Redesigning an antibody Fv against a bacterial glutaredoxin family protein

Target, a glutaredoxin family protein from bacteria (the chain shown may be one domain of it): MTGSPHITFVTRDRCSICEDLHERVLAHTKRLGIDVVTVDVDTDPALLERYGHTVPVLLRADGTVLAAGRVSTPSLLVALVAAKRSNR
Starting antibody Fv, heavy chain (HC) and light chain (LC), each numbered sequentially from its first residue: VH: QVQLQQSGAELVRPGTSVKVSCKASGYIFNVHAMQWIKQRPGQGLEWIGVISLIINVIDYNANFKGKATLTADKSSSIVYMQLSSLTSDDSAVYFCARISYDIKKAEEYWGQGTTLTVSS VL: DVVMTQTPLSLPVSLGDQASISCSSSQSIVNRYGIEKLHWYLQKPGQSPKLLIYKASNRESGVPDRFSGSGSGTYFTLKISRVEAEDLGVYFCSQSYKRPITFGGGTKLEIK

Modelled complex:
Amino acid sequence: MTGSPHITFVTRDRCSICEDLHERVLAHTKRLGIDVVTVDVDTDPALLERYGHTVPVLLRADGTVLAAGRVSTPSLLVALVAAKRSNR
Amino acid sequence: QVQLQQSGAELVRPGTSVKVSCKASGYIFNVHAMQWIKQRPGQGLEWIGVISLIINVIDYNANFKGKATLTADKSSSIVYMQLSSLTSDDSAVYFCARISYDIKKAEEYWGQGTTLTVSS
Amino acid sequence: DVVMTQTPLSLPVSLGDQASISCSSSQSIVNRYGIEKLHWYLQKPGQSPKLLIYKASNRESGVPDRFSGSGSGTYFTLKISRVEAEDLGVYFCSQSYKRPITFGGGTKLEIK
């Protein structure tokens, strides 16, 4: 969002690893003050082509990949802290 | 709050071009797409196309290729639609609408509409 | 293009009645994950369309529970259990399965 740190969570409905990561992303971003924009990869053919085989994907505010696939909680936390610092 | 403010009504002559703007407020950080919809009385709603800012892709309804051109100014959060070679068939209300990409929420926002009248 | 056919074109009701609107598509609009790419909008006079139901059966935030959507494949229904004055206007279905996005012709919900 405007002037606050945000990340984009590219996901798919009925995807268990996506749902697991999403829960962890929401919990940790809430504590870190990071806004999350959730994107359904299946809403746009170009999104599907770019990310459909790698969901779930976390993107930085500039659109670069922050993390993808199965992500451990320690790796997730490192990535989120890094993303918050770059959005300051 | 998210708002889409469109430019005002246009009265133009056939054969000219017009550029309609759609200014987003409440900030859009290149993670949204903006579609354009034409509404004529008796013709219902027609999808013109979309500019997807997250992936920098523009997609047009084939019926509007060569008629409509979508552009965006990301720094000012404005999307433009230019209509060329205007005829009376282009007279309509035109809406911009933010496409929701969310799985669980479909919070869509629509502009107020821009009336275009092409008078012969 | 996917053709969306909506019936009826006009639906006169009394307040408190149940209303039912149908929408059919010229091909299946369910994706390979079983998600119905069918949405319902209400346009009140002088206003922009407003999303009511997305993905066939999910109510948008703030939409009363008297609105319900159902269906799959090529046939979909929007029901209003007890029509209120604020529900009057033109209802559109749309599909987002295949571009171009296409809309039904609309159903005008009006007082008898």

The structures here are computer models, and the binding outcomes are likewise estimates, calculated from scores predicted for the interface; nothing has been measured.

1. The first substitution is HC Y101W, in CDR-H3. In the starting design, HC Tyr101 packs against target Val39, Thr43, Asp44 and Leu47, hydrogen-bonds to Asp44, and pairs backbone to backbone with Asp40. With Trp in its place, the modelled interaction stays about as strong, so the starting design remains the running best. The binder shifts on the target: Trp101 keeps only its packing on Thr43, while HC Gln35, Trp47 and Val50 now pack on target Pro45. Those new contacts probably offset what Tyr101 gave up.

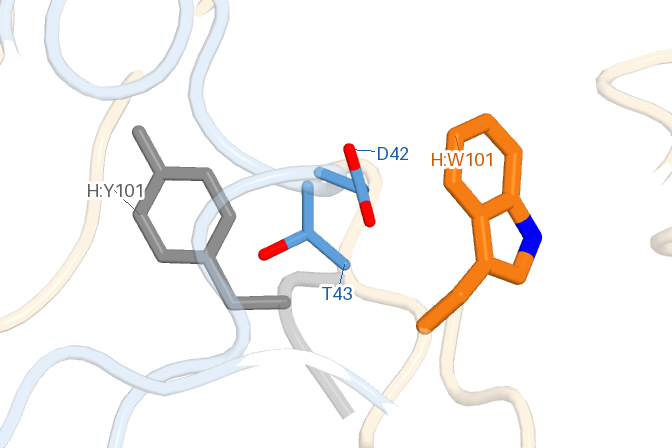
Close-up of HC Y101W, with the old side chain in gray from the old binder laid onto the new pose, the new one in orange, and target residues Asp42 and Thr43 in blue. Each close-up shows one of several predicted models, with close polar atoms joined by dashes; the description keeps to bonds found in a majority of the models.

2. Next comes LC G34W, in CDR-L1. LC Gly34 has no side chain to offer and makes only slight contact with target Arg14. The predicted strength hardly moves, and the mutant is not carried forward. Trp34 forms a hydrogen bond to Arg14 through its backbone, but its large ring adds no notable packing, which may be why so big a change matters so little.

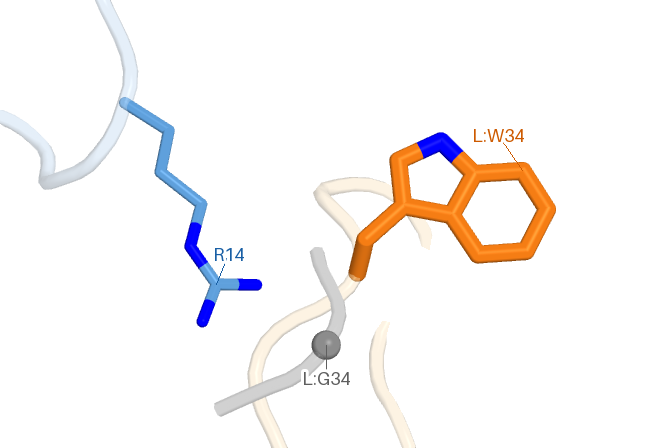
Close-up of LC G34W beside target Arg14.

3. This mutant combines HC Y27Q + I103W. HC Tyr27, in CDR-H1, only grazes target Met1. HC Ile103, in CDR-H3, is more involved, packing on Thr11, Arg12, Asp13 and Asp40. Together the substitutions make the modelled interaction weaker, and the starting design stays in place. Neither new side chain can be placed with confidence, so the contacts cannot explain the loss or assign it to one substitution.

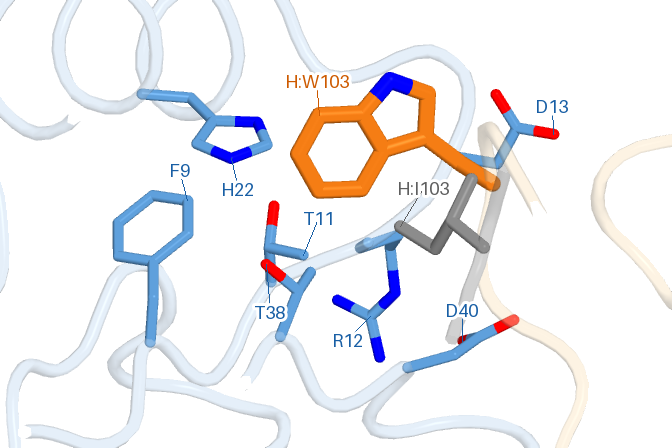
Close-up of HC I103W, the variant laid onto the earlier design's pose, with target residues Phe9, Thr11, Arg12, Asp13, His22, Thr38 and Asp40.

4. Another pair follows: HC I54L, in CDR-H2, and LC Y33R, in CDR-L1. HC Ile54 lightly touches target Thr8, Val39 and Leu47. LC Tyr33 packs on Arg12 and Asp42, hydrogen-bonds to Arg12, and uses its backbone to bond to Arg14. The modelled interaction gets stronger, and this mutant becomes the running best. Leu54 now packs firmly on Val39. Arg33 lies near the like charge of Arg12, normally unfavorable, but its side chain hydrogen-bonds to the backbone of Asp13 and Arg14, which may compensate. The pair alone does not show which substitution helps.

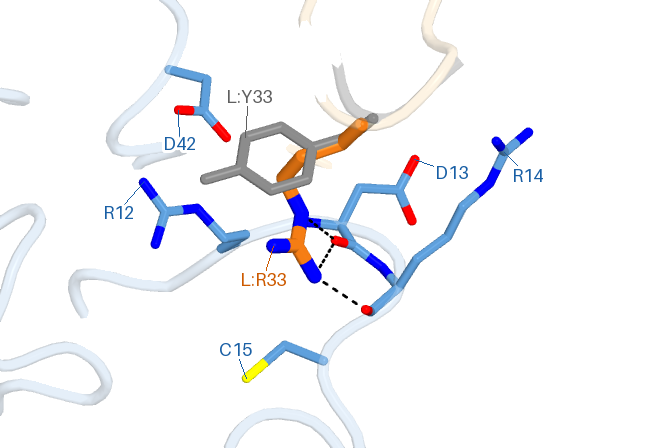
Close-up of LC Y33R with target residues Arg12, Asp13, Arg14, Cys15 and Asp42.

5. HC I55V trims one nonpolar side chain to a slightly smaller one. In CDR-H2, HC Ile55 packs on target Ala46, Leu47 and Arg50, on a helix, and its backbone hydrogen-bonds to Arg50. Here the predicted interaction becomes much stronger, and Val55 is carried forward. Val55 keeps the packing and adds Tyr51. Nearby, HC Ser52 gains a hydrogen bond to Asp44, and HC Leu54 moves its packing from Val39 to Leu47 and Leu59. The smaller side chain likely lets the loop settle more closely on the helix.

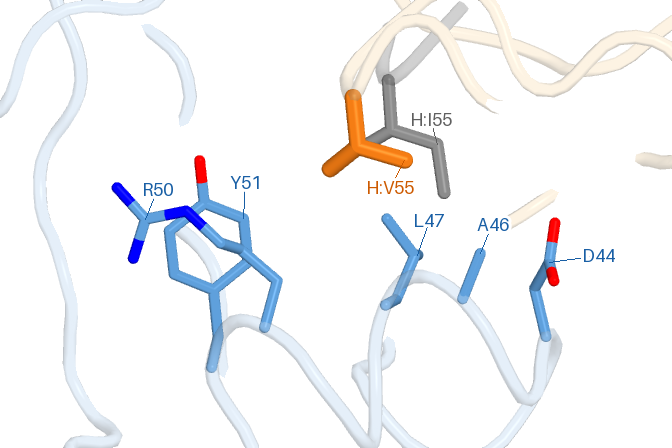
Close-up of HC I55V with target residues Asp44, Ala46, Leu47, Arg50 and Tyr51.

6. LC K37Y changes a charged residue of CDR-L1 to an aromatic one. The side chain of LC Lys37 hydrogen-bonds to the backbone of target Asp42. As Tyr, it leaves the modelled interaction weaker, and the running best keeps Lys37. Tyr37 packs on Asp42 instead, and LC Lys55 picks up a salt bridge with Asp40 that does not rescue the mutant. A positive charge probably suits this acidic spot better than a neutral ring.

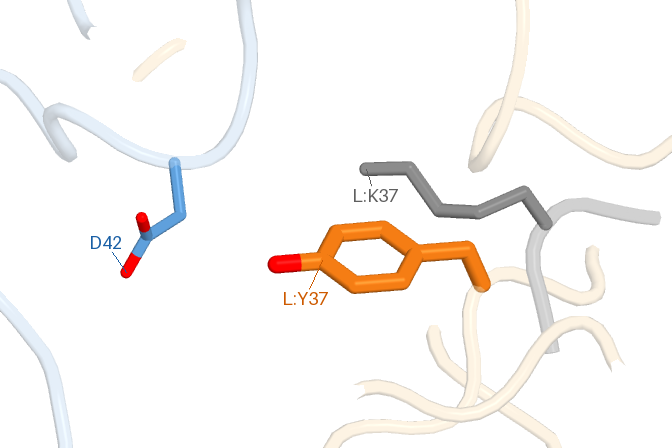
Close-up of LC K37Y beside target Asp42.

7. HC V55N returns to the CDR-H2 position facing the helix, where HC Val55 packs on target Ala46, Leu47, Arg50 and Tyr51. Asn is similar in size but polar. The modelled interaction is far weaker, and Val55 stays. Asn55 has no confidently predicted position, so its contacts cannot be read; the likely problem is a polar group where nonpolar packing is needed.

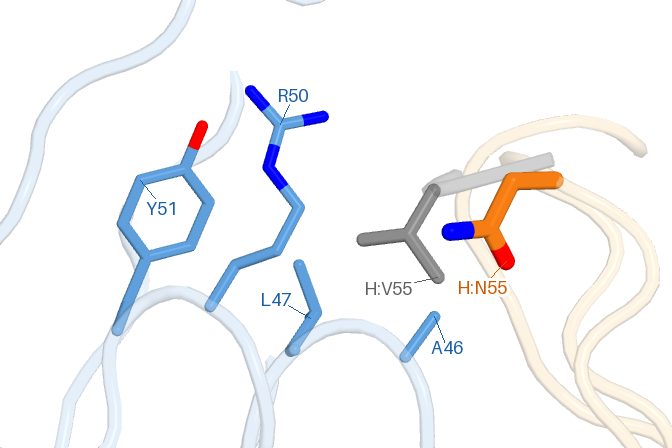
Close-up of HC V55N with target residues Ala46, Leu47, Arg50 and Tyr51.

8. LC R33G strips the side chain from a CDR-L1 residue. In the running best, LC Arg33 packs on target Arg12 despite their like charges, forms a salt bridge with Asp42, and hydrogen-bonds to the backbone of Asp13; its own backbone bonds to Arg14. Removing all but the backbone leaves the predicted strength about the same, and Arg33 is retained. Gly33 keeps the backbone hydrogen bond to Arg14, while LC Lys37 loses its bond to Asp42 and HC Val55 its packing on Tyr51. Perhaps Arg33's attractive contacts are largely cancelled by its closeness to Arg12.

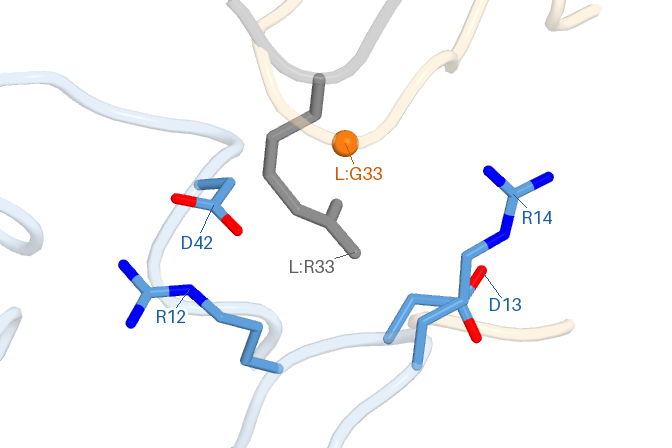
Close-up of LC R33G with target residues Arg12, Asp13, Arg14 and Asp42.

9. HC V31Y puts a large aromatic residue into CDR-H1, where HC Val31 packs on target Val37. The mutant is predicted to bind more weakly, so Val31 remains. Yet Tyr31 gains contacts: it packs on His6, Thr8 and Val37, and hydrogen-bonds to His6 and the backbone of Ala61. Meanwhile HC Leu54 loses Leu59 and HC Val55 loses Tyr51. The bulk of Tyr31 may disturb the CDR-H2 packing, at a cost its own contacts do not repay.

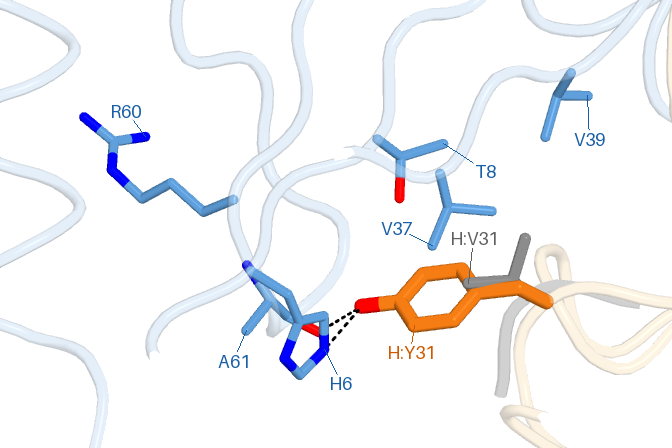
Close-up of HC V31Y with target residues His6, Thr8, Val37, Val39, Arg60 and Ala61.

10. HC Y101R + LC R33Y alters both chains. HC Tyr101 still packs on target Val39, Thr43, Asp44 and Leu47, with hydrogen bonds to Asp40 and Asp44; LC Arg33 makes the contacts described for the R33G mutant. The modelled interaction gets much weaker, and neither substitution is kept. Arg101 forms a salt bridge with Asp44 and holds on to Val39 and the backbone pairing, but loses Thr43 and Leu47. Tyr33 packs on Arg12 and Asp42 and hydrogen-bonds to Arg12. The new charge at 101 may not make up for the lost aromatic packing, though the two effects cannot be separated.

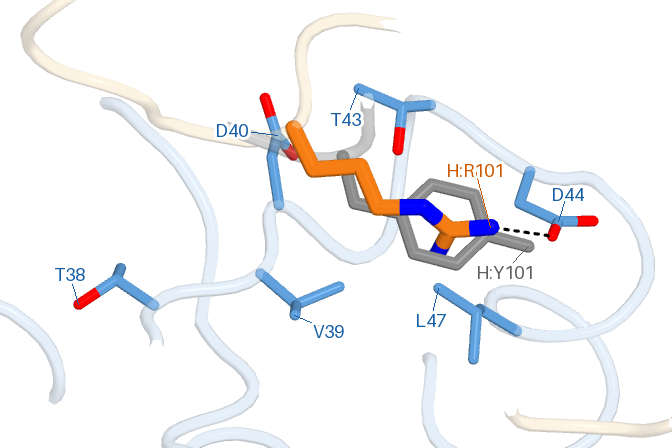
Close-up of HC Y101R with target residues Thr38, Val39, Asp40, Thr43, Asp44 and Leu47.

11. HC Y101W + LC R99E tests Trp101 again, now with a charge reversal in CDR-L3. HC Tyr101 has the same contacts as before, and LC Arg99 makes a salt bridge with target Asp44 while packing on Pro45. Together they leave a far weaker predicted interaction, and the running best is unchanged. Trp101 packs only on Thr43; Glu99 keeps Pro45 but loses the salt bridge. New contacts from HC Val31, HC Ile103 and LC Lys55 do not compensate. Placing Glu near acidic Asp44 is a plausible cause, but the pair does not isolate it.

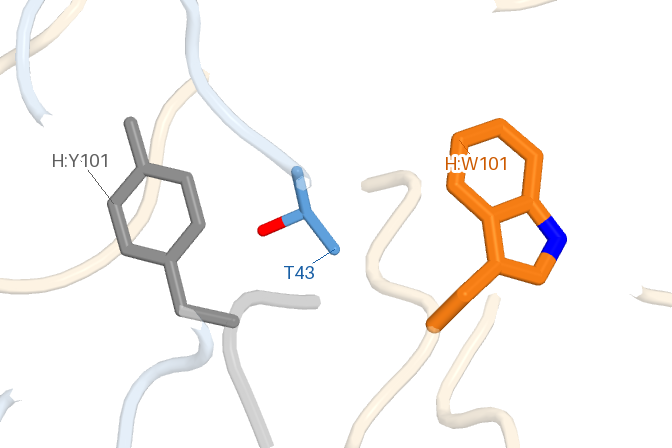
Close-up of HC Y101W, the old binder laid onto the new pose, with target Thr43.

12. HC A33S + V55Y joins a small change in CDR-H1 to a large one in CDR-H2. HC Ala33 only brushes target Asp44, whereas HC Val55 packs on Ala46, Leu47, Arg50 and Tyr51. The modelled interaction weakens greatly, and both original residues stay. Ser33 touches Thr43 and Asp44 only lightly. Tyr55 loses Tyr51 but hydrogen-bonds to the backbone of Gly63, while HC Leu54 gives up Leu47 and Leu59 for Gly63. Tyr55 is probably too large for this site, although Ser33 changes alongside it.

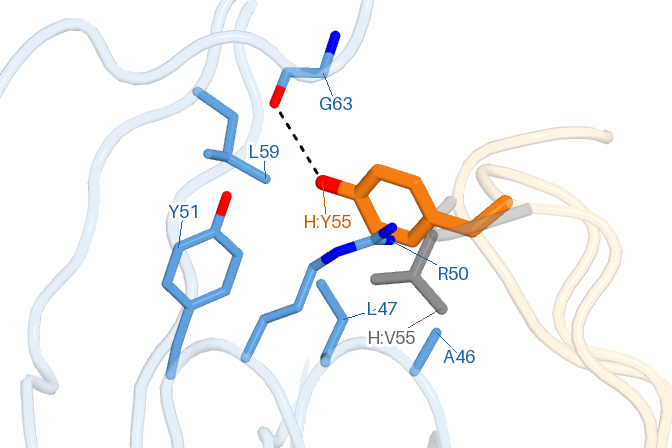
Close-up of HC V55Y with target residues Ala46, Leu47, Arg50, Tyr51, Leu59 and Gly63.

13. HC L54I reverses one earlier substitution by itself. In CDR-H2 of the running best, HC Leu54 packs on target Thr8, Leu47 and Leu59. Going back to Ile makes the predicted interaction weaker, so Leu54 is kept. Ile54 packs on the same residues; elsewhere, HC Ile103 gains Thr11 and HC Val55 loses Tyr51. These contacts do not clearly explain the drop, though a difference in side-chain shape may contribute.

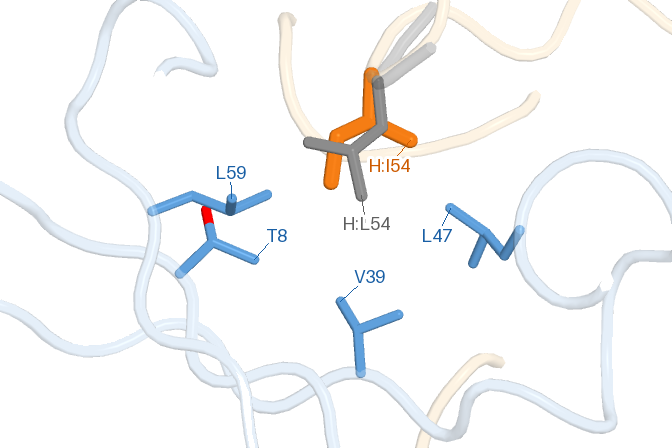
Close-up of HC L54I with target residues Thr8, Val39, Leu47 and Leu59.

14. HC Y101F removes only the hydroxyl of HC Tyr101, the CDR-H3 residue that packs on target Val39, Thr43, Asp44 and Leu47 and hydrogen-bonds to Asp40 and Asp44. The modelled interaction gets weaker, and Tyr101 remains. Phe101 packs on Thr43 alone, and the new contacts of HC His32 with Val37 and HC Asp102 with Thr38 do not make up the difference. Without its hydroxyl, the ring can no longer hydrogen-bond to Asp44, a likely part of the loss.

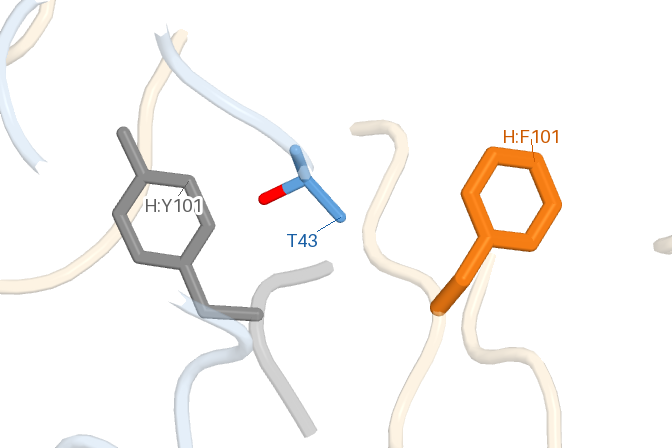
Close-up of HC Y101F, the old binder laid onto the new pose, with target Thr43.

15. HC Y101F + I103F places two Phe residues in CDR-H3. HC Tyr101 has the contacts just described, and HC Ile103 packs on target Arg12, Asp13 and Asp40. This mutant too is modelled as a weaker binder, leaving the running best as it was. Phe101 hardly meets Thr43, while Phe103 trades Arg12 and Asp13 for Thr11 and Thr38. The loss of Tyr101's polar contact may again contribute; the separate effect of Phe103 is unknown.

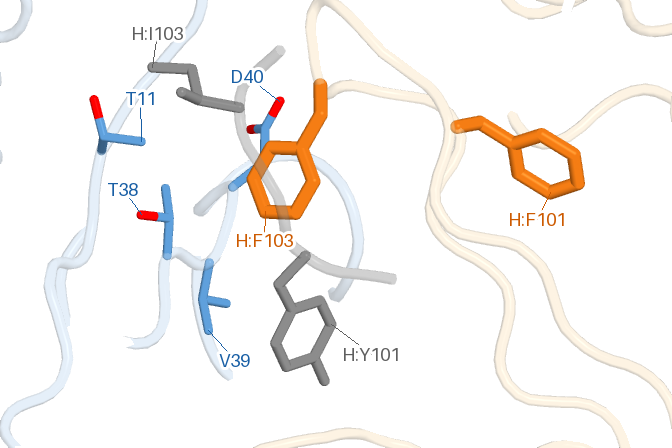
Close-up of HC Y101F + I103F, the old binder laid onto the new pose, with target residues Thr11, Thr38, Val39 and Asp40.

16. LC R99Y replaces a charged CDR-L3 residue with a neutral aromatic one. LC Arg99 forms a salt bridge with target Asp44 and packs on Pro45. With Tyr, the modelled interaction gets stronger, and the mutant becomes the running best. Tyr99 still packs on Pro45 and exchanges the salt bridge for a hydrogen bond to Asp44. An aromatic ring often packs well against proline, which probably outweighs the lost charge.

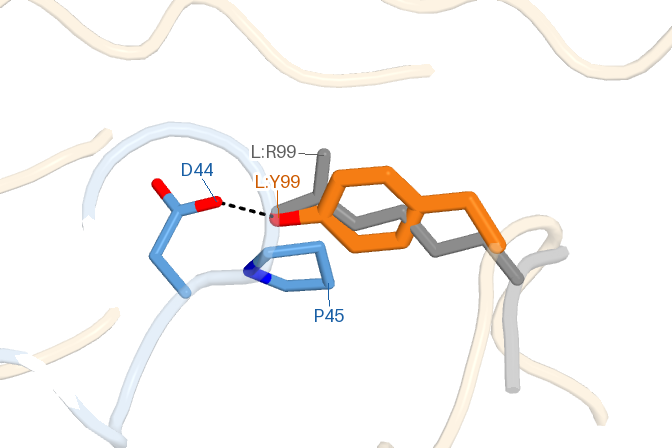
Close-up of LC R99Y with target residues Asp44 and Pro45.

The overall best is this last mutant, which carries HC I54L + I55V and LC Y33R + R99Y and is predicted to bind far more strongly than the starting design: VH: QVQLQQSGAELVRPGTSVKVSCKASGYIFNVHAMQWIKQRPGQGLEWIGVISLLVNVIDYNANFKGKATLTADKSSSIVYMQLSSLTSDDSAVYFCARISYDIKKAEEYWGQGTTLTVSS VL: DVVMTQTPLSLPVSLGDQASISCSSSQSIVNRRGIEKLHWYLQKPGQSPKLLIYKASNRESGVPDRFSGSGSGTYFTLKISRVEAEDLGVYFCSQSYKYPITFGGGTKLEIK

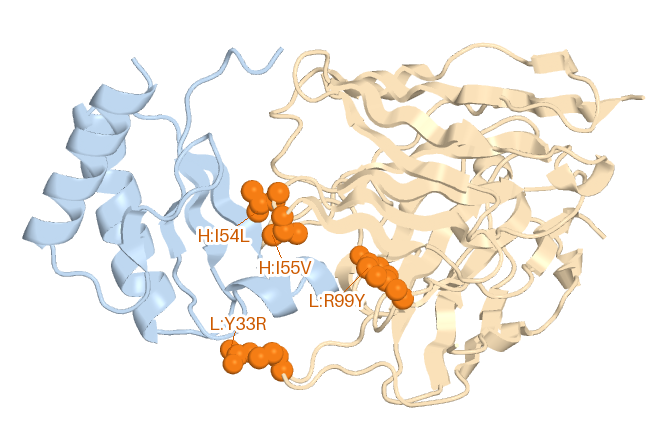
The whole final complex, with the target in pale blue, the binder in pale orange, and the side chains that differ from the start as orange spheres.

What the predictions favor for this target is a compact, nonpolar CDR-H2 against the helix containing Ala46, Leu47, Arg50 and Tyr51. HC 55 carries much of this: Val is preferred to Ile, Asn fares very badly, and Tyr does too, though only tested alongside A33S. At HC 54, Leu beats Ile when tested alone. HC Val31 is best left small, since Tyr there is predicted to weaken binding despite making more contacts.

In CDR-H3, HC 101 calls for an aromatic residue that can also hydrogen-bond near Asp44. Tyr is the safest choice: Phe is weaker, Trp merely matches it in the starting design, and Arg fails in a paired test. HC Ile103 is worth keeping, but its replacements were tried only in pairs, so its own importance remains uncertain.

On the light chain, LC 99 favors Tyr, which can pack on Pro45 and hydrogen-bond to Asp44. Glu is best avoided beside that acidic residue, though its cost was never isolated. LC Lys37 is preferred to Tyr near Asp42. LC 33 is more tolerant, as Gly does about as well as Arg, and LC 34 accepts Trp without benefit. Overall, the predictions favor close nonpolar packing on the helix and polar or positively charged groups near the acidic loop, and they warn against bulk or polarity at HC 55 and against judging a substitution by how many contacts it adds.